The starting design is a nanobody with no well-defined position on its target, the mitochondrial import inner membrane translocase subunit Tim9 of Neurospora crassa. All structures and outcomes here are a model's predictions, plausible but untested by experiment.

Target: MDGLTAAESRELDQRLQKRQVKEFMSVFGNLVDNCFTACVDDFTSKALSGRESGCISRCVLKSMSTQTRLGERFGELNAAMTAEMQRR

Starting design: QGQLVESGGGLVQPGGSLRLSCADAGSTSRFSPKAWYRQAPGKERELVARIPGDSDTKYADFVKGRFTISRDNAKSTLYLQMNSLKPEDTAMYYCARFALKDGRKKAYWGQGTRVTVSA

Computed backbone of the complex, before any changes:
């Protein structure tokens, strides 16, 4: 008979949002690491050159535009939340 | 962060084969970019092969199809299959993992495993 309280529903939403952020940050971090290794071969300097920095930025943007897992994950979660909110 | 541990080095005759392994117990990402480097006595450390996440693998010119880099992400282990070994392949072989931290380059190195190719 009784469903979730407002407080319980809010807590559940917050836990889901935290999980979504963790997953996004994990996928994004992997993209940056991959591009770093692809673009940087000089380890005698700790600073990134302009060329290296530009290479990493272009690589990350290209990878994000083709990274369907990242988009699918957020799309799946958004659709589930939208459907739940729109149920009669 | 974490430790890289190489193994599988040894003494082998010219034309022989070895398989190097690198365990990365500290990695939290299954797609972390990794590479093999080598350093012969009196020479600078040089790239052998690298395996980034979503980019093509890269091999140094001297490899000429003789070595294959691979990884098992479930075990966080990197491999280097070395075939048709030559005396000039004699070197200390290092596993490396790379990261960008606070806008700066950071490399994590193992202790190395020695490969000696001699008649």
């Amino acid at each position: 008979m009784d469903g979730l309280t407002a407080a319980e529903s809010r807590e559940l939403d917050q836990r889901l949002q935290k999980r979504q952020v963790k997953e996004f940050m994990s996928v994004f971090g992997n993209l940056v690491d991959n591009c770093f290794t692809a673009c940087v071969d000089d380890f005698t300097s700790k600073a990134l050159s302009g060329r290296e920095s530009g290479c990493i930025s272009r690589c990350v943007l290209k990878s994000m535009s083709t990274q369907t897992r990242l988009g699918e994950r957020f799309g799946e979660l958004n659709a589930a939340m939208t459907a739940e909110m729109q149920r009669r | 962060q974490g430790q890289l541990v190489e193994s599988g080095g040894g003494l082998v005759q010219p034309g022989g084969s070895l398989r190097l392994s690198c365990a990365d117990a500290g990695s939290t990402s299954r797609f972390s970019p990794k590479a093999w480097y080598r350093q012969a006595p009196g020479k600078e450390r040089e790239l052998v092969a690298r395996i980034p996440g979503d980019s093509d693998t890269k091999y140094a010119d001297f490899v000429k199809g003789r070595f294959t880099i691979s990884r098992d992400n479930a075990k966080s282990t990197l491999y280097l299959q070395m075939n048709s070994l030559k005396p000039e392949d004699t070197a200390m072989y290092y596993c490396a993992r790379f990261a960008l931290k606070d806008g700066r380059k950071k490399a994590y190195w193992g202790q190395g495993t020695r490969v000696t190719v001699s008649a």

Residues are numbered sequentially along each chain, not by an antibody scheme. Each round modifies the template, the best design so far.

Problem: What does reversing a charge in CDR3 with R104→D achieve?

Solution: The variant ranks about level with the start, which remains the template. D104 grazes the target's K46, A47 and L48, but being near that lysine brings no evident benefit.

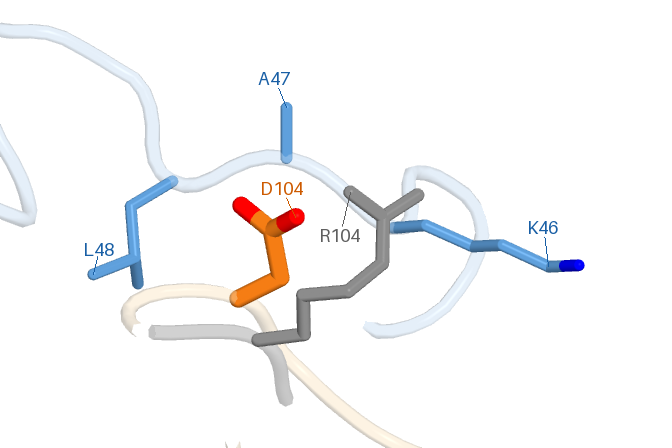
R104→D, with the old side chain gray, the new one orange, and target residues K46, A47 and L48 blue. Dashes in these pictures mark polar contacts in a single prediction; the text follows the consensus of the predictions, so the two can differ.

Problem: How does the CDR1 replacement P33→L fare?

Solution: It makes no real difference and is dropped. Leucine is larger and more flexible than proline, but the model cannot place the binder reliably with either.

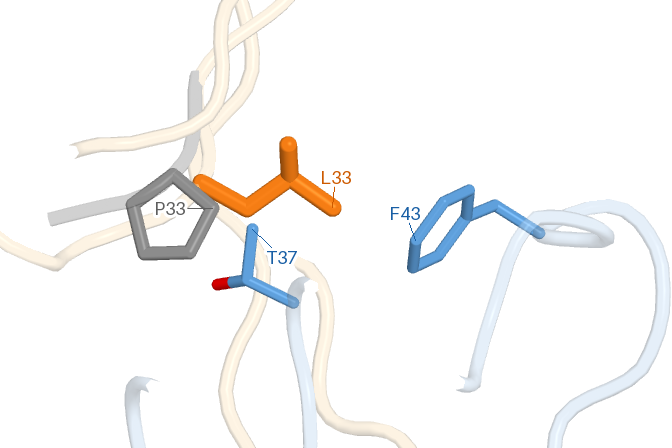
P33→L near target T37 and F43, with the old binder laid onto the new pose.

Problem: What follows from pairing A99→R with R104→Q in CDR3?

Solution: The pair scores alongside the template and is not kept. Moving a positive charge along the loop leaves the binder's position unresolved.

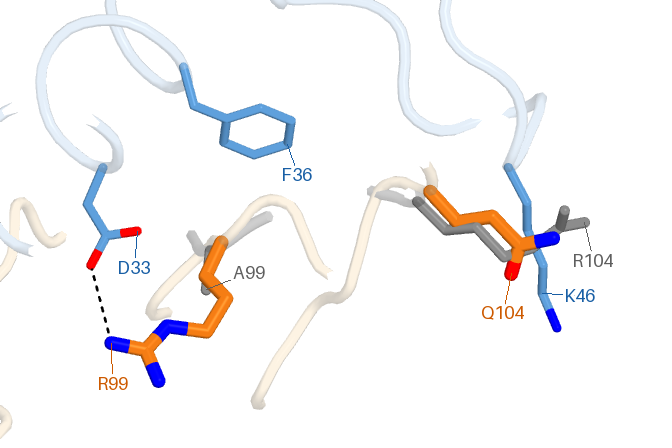
A99→R and R104→Q with target D33, F36 and K46.

Problem: What happens with P52→K in CDR2 and A99→Q in CDR3?

Solution: This design ranks far better and becomes the template. The previously unplaced binder now has a defined site. Its K52 forms a salt bridge with target D41, hydrogen-bonds to the backbone of T37 and V40, and rests against T37. Lysine plausibly suits this spot, where a target helix gives way to a loop and its amino group can reach both backbone carbonyls and a carboxylate. Binder Q99 only brushes target D33 and F36. The lysine's contacts are richer, but the replacements arrive together, so neither can take sole credit.

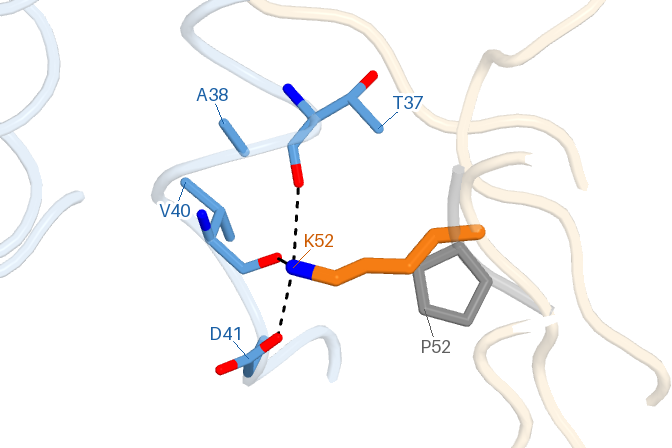
P52→K among target T37, A38, V40 and D41, with the old binder laid onto the new pose.

Problem: Does S29→I in CDR1 alter the ranking?

Solution: Hardly at all, so serine stays. Both side chains lie against target D33, and extra hydrocarbon presumably has little to offer a charged aspartate.

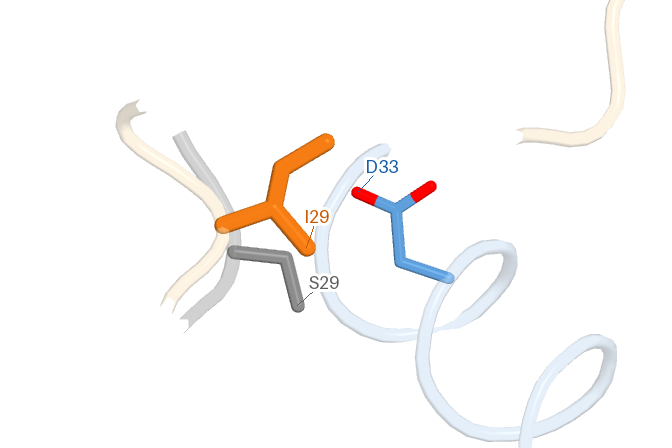
S29→I beside target D33.

Problem: What is the effect of F31→L in CDR1?

Solution: It is computed to be neutral, and the template stands. Either residue only skims target T37. Elsewhere, binder Y37 loses its hydrogen bond to the target's F43 backbone, while binder R50 and L100 lose their packing against target F43 and L48 respectively, all without apparent cost.

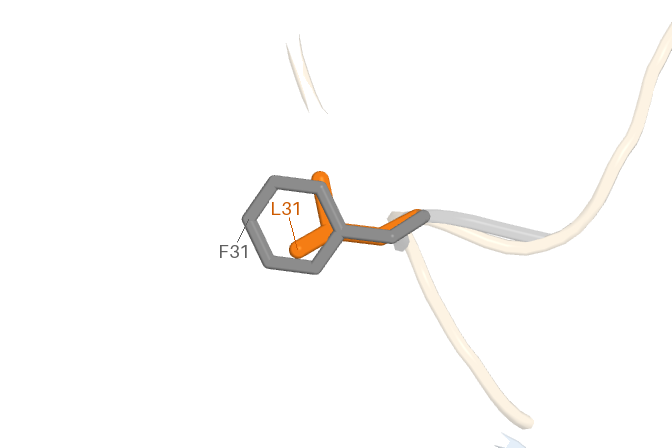
F31→L, with no target residue close enough to draw.

Problem: How does trimming CDR3 with A107→G turn out?

Solution: It scores slightly above the template and is carried forward. Neither residue keeps in touch with the target. An unfavorable approach between binder D56 and target D41 disappears, as does binder Y37's hydrogen bond to the target's F43 backbone. Glycine may let the loop settle differently, though the contacts give no clear explanation.

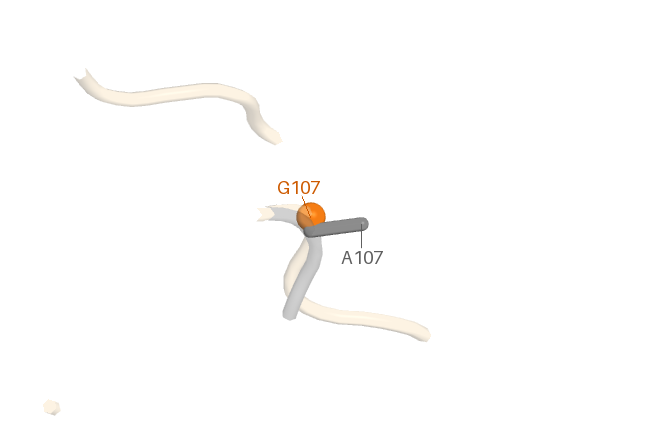
A107→G, with no target residue within drawing range.

Problem: With G107 in place, what does S29→I do?

Solution: The result is again a near tie, and the template is unchanged. Here S29 has no lasting target contact, whereas I29 just reaches target D33. Binder D56 also returns to the vicinity of target D41.

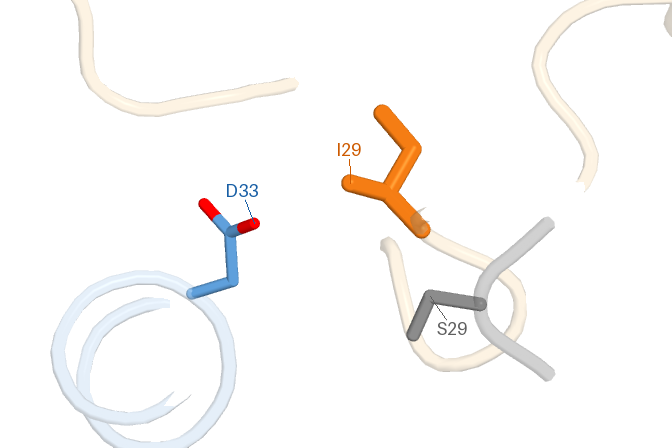
S29→I and target D33.

Problem: What comes of combining S32→A in CDR1 with Q99→V in CDR3?

Solution: The ranking barely moves, and neither is adopted. A32 grazes target T37 just as serine does. V99 retains glutamine's light touch on target F36 but not on D33. Neither polar side chain seems essential in this template.

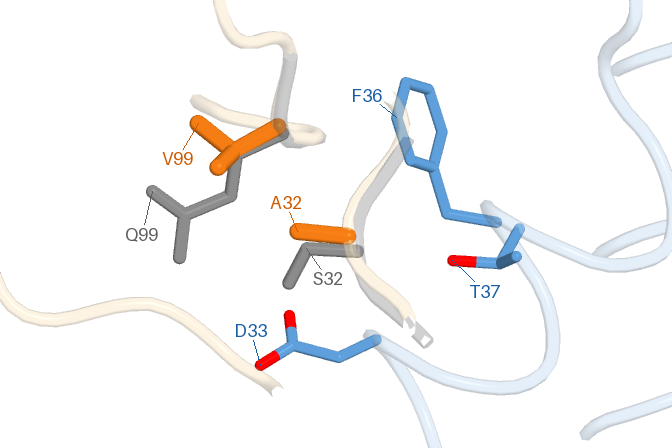
Q99→V and S32→A with target D33, F36 and T37.

Problem: Where does R50→V in CDR2 leave the design?

Solution: It is inferior by the score, so arginine stays. R50 forms a salt bridge with target D41, which valine trades for nonpolar contact with F43. Binder L100 also parts from target I56. There are gains: binder Y37 and K105 hydrogen-bond to the target backbone at F43 and S45, and binder R104 leans on target K46. These do not compensate, suggesting that charge pairing with D41 is worth more.

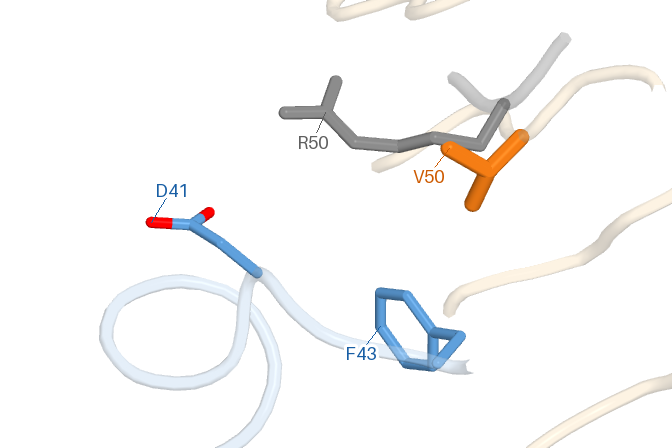
R50→V beside target D41 and F43.

Problem: How do K52→Y in CDR2 and F98→I in CDR3 perform together?

Solution: They rank far worse and are discarded. In the template, K52 engages the target's D41 charge, the backbone of T37 and V40, and the surfaces of T37 and F43, while binder F98 nestles against target F36 and F43. After the replacements, the binder has no dependable placement. Tyrosine lacks lysine's charge and isoleucine lacks an aromatic ring, so either loss, or both, could be responsible.

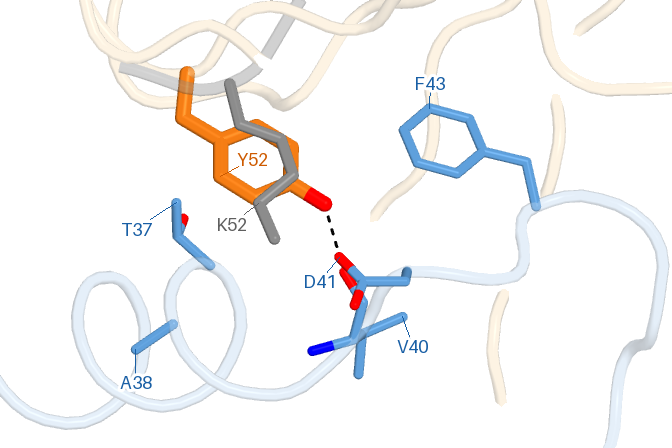
K52→Y among target T37, A38, V40, D41 and F43.

Problem: What results from F31→N and P33→A, both in CDR1?

Solution: The variant roughly matches the template, which is retained. Where F31 only skims target T37, N31 makes a backbone hydrogen bond with it and another hydrogen bond to target N34. Binder P33 covers target F36, T37 and F43, but the smaller alanine reaches only F43. Binder K52 shifts its packing from target F43 to D41, and binder F98 and L100 lose target F36 and I56 respectively. The polar gains may offset the thinner packing.

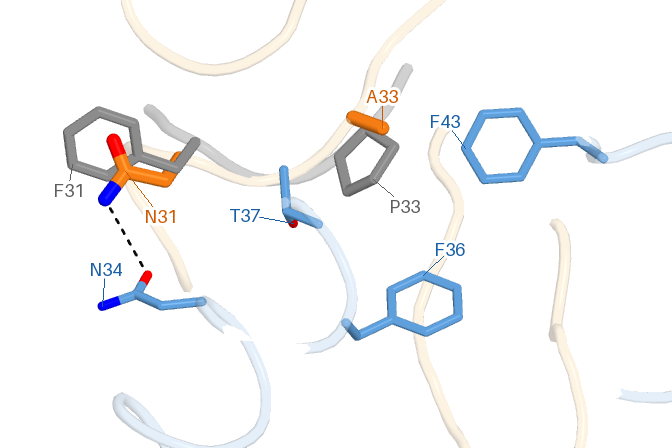
P33→A and F31→N with target N34, F36, T37 and F43.

Problem: What if F31→N is instead accompanied by Q99→G in CDR3?

Solution: This combination is computed to be neutral and is set aside. N31 again turns a faint contact with target T37 into a backbone hydrogen bond. G99 stays marginally in touch with target F36 but no longer with D33. Binder K52 again moves its packing from target F43 to D41, and binder L100 loses target I56.

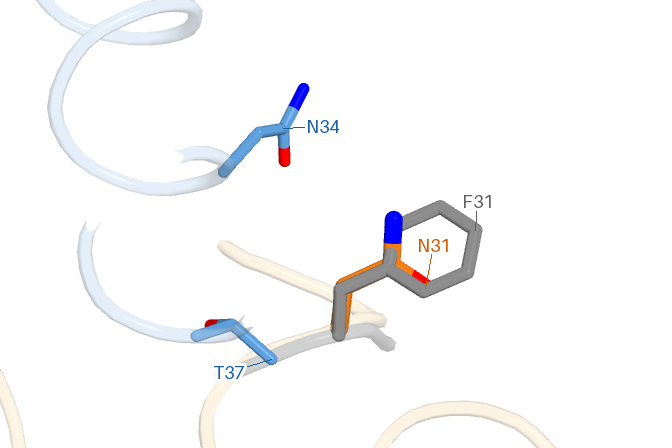
F31→N near target N34 and T37.

Problem: How does the template respond to R104→E in CDR3?

Solution: The replacement is computed to be slightly unfavorable and is not kept. Arginine only brushes target K46, while glutamate packs against it without forming a salt bridge. Binder Y37 and Q99 gain hydrogen bonds to the target's F43 backbone and D33. Binder D56 approaches the like charge of target D41, but that also happens at no cost with S29→I, so the contacts leave the dip unexplained.

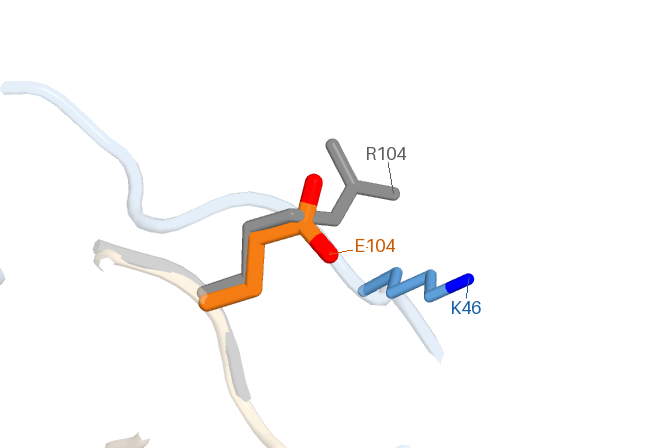
R104→E beside target K46.

Problem: What does S32→P do in CDR1?

Solution: It is slightly superior by the score and joins the template. Serine's faint contact with target T37 vanishes, and proline forms no persistent contact of its own, but binder S29 now rests on target D33. Proline restricts the backbone, so the benefit may come from the loop's shape.

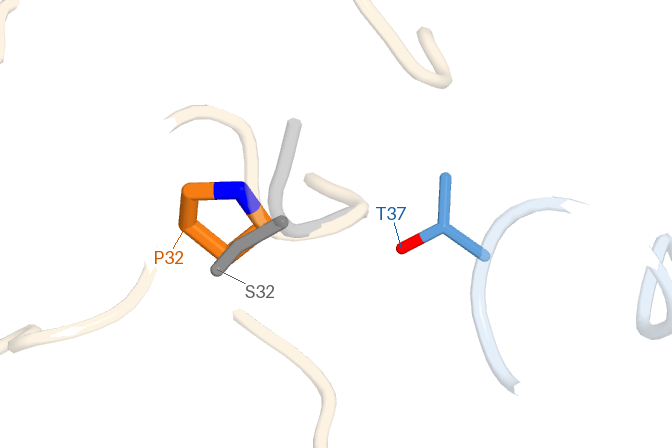
S32→P near target T37.

The best design overall carries S32→P, P52→K, A99→Q and A107→G. It ranks far better than the start, and its interface is predicted with moderate confidence.

Final design: QGQLVESGGGLVQPGGSLRLSCADAGSTSRFPPKAWYRQAPGKERELVARIKGDSDTKYADFVKGRFTISRDNAKSTLYLQMNSLKPEDTAMYYCARFQLKDGRKKGYWGQGTRVTVSA

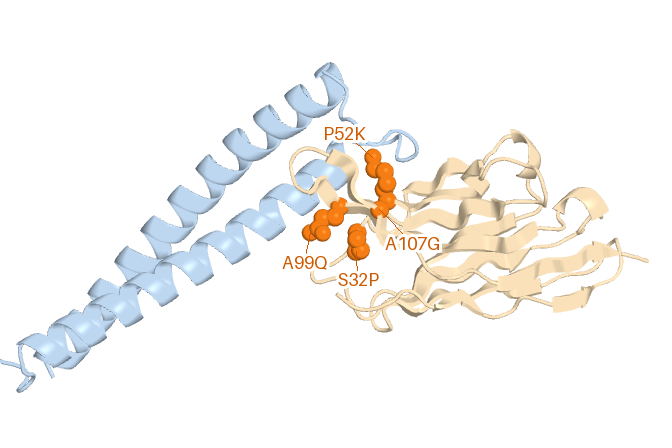
The whole final complex, with the target pale blue, the binder pale orange, and side chains that differ from the start as orange spheres.

The predictions favor a binder that offers positive charges to Tim9's acidic residues and nonpolar surface to its F36 and F43. Binder R50 and K52 both pair with target D41, and K52 also hydrogen-bonds to the neighboring backbone. Binder K105, never varied, forms salt bridges with target D42 and E52 while packing and hydrogen-bonding along the target loop. Binder P33 and the aromatic F98 cover target F36 and F43, and the aliphatic L100 meets target F36, L48 and I56. Binder Y37, in the framework, and Q99 add hydrogen bonds to target T44 and D33.

Away from direct contact, the model slightly prefers proline at binder position 32 and glycine at 107. Positions 29, 31, 33 and 99 tolerate the alternatives tried. The predictions argue mildly against glutamate at 104, plainly against exchanging R50 for valine, and strongly against giving up K52 and F98 together.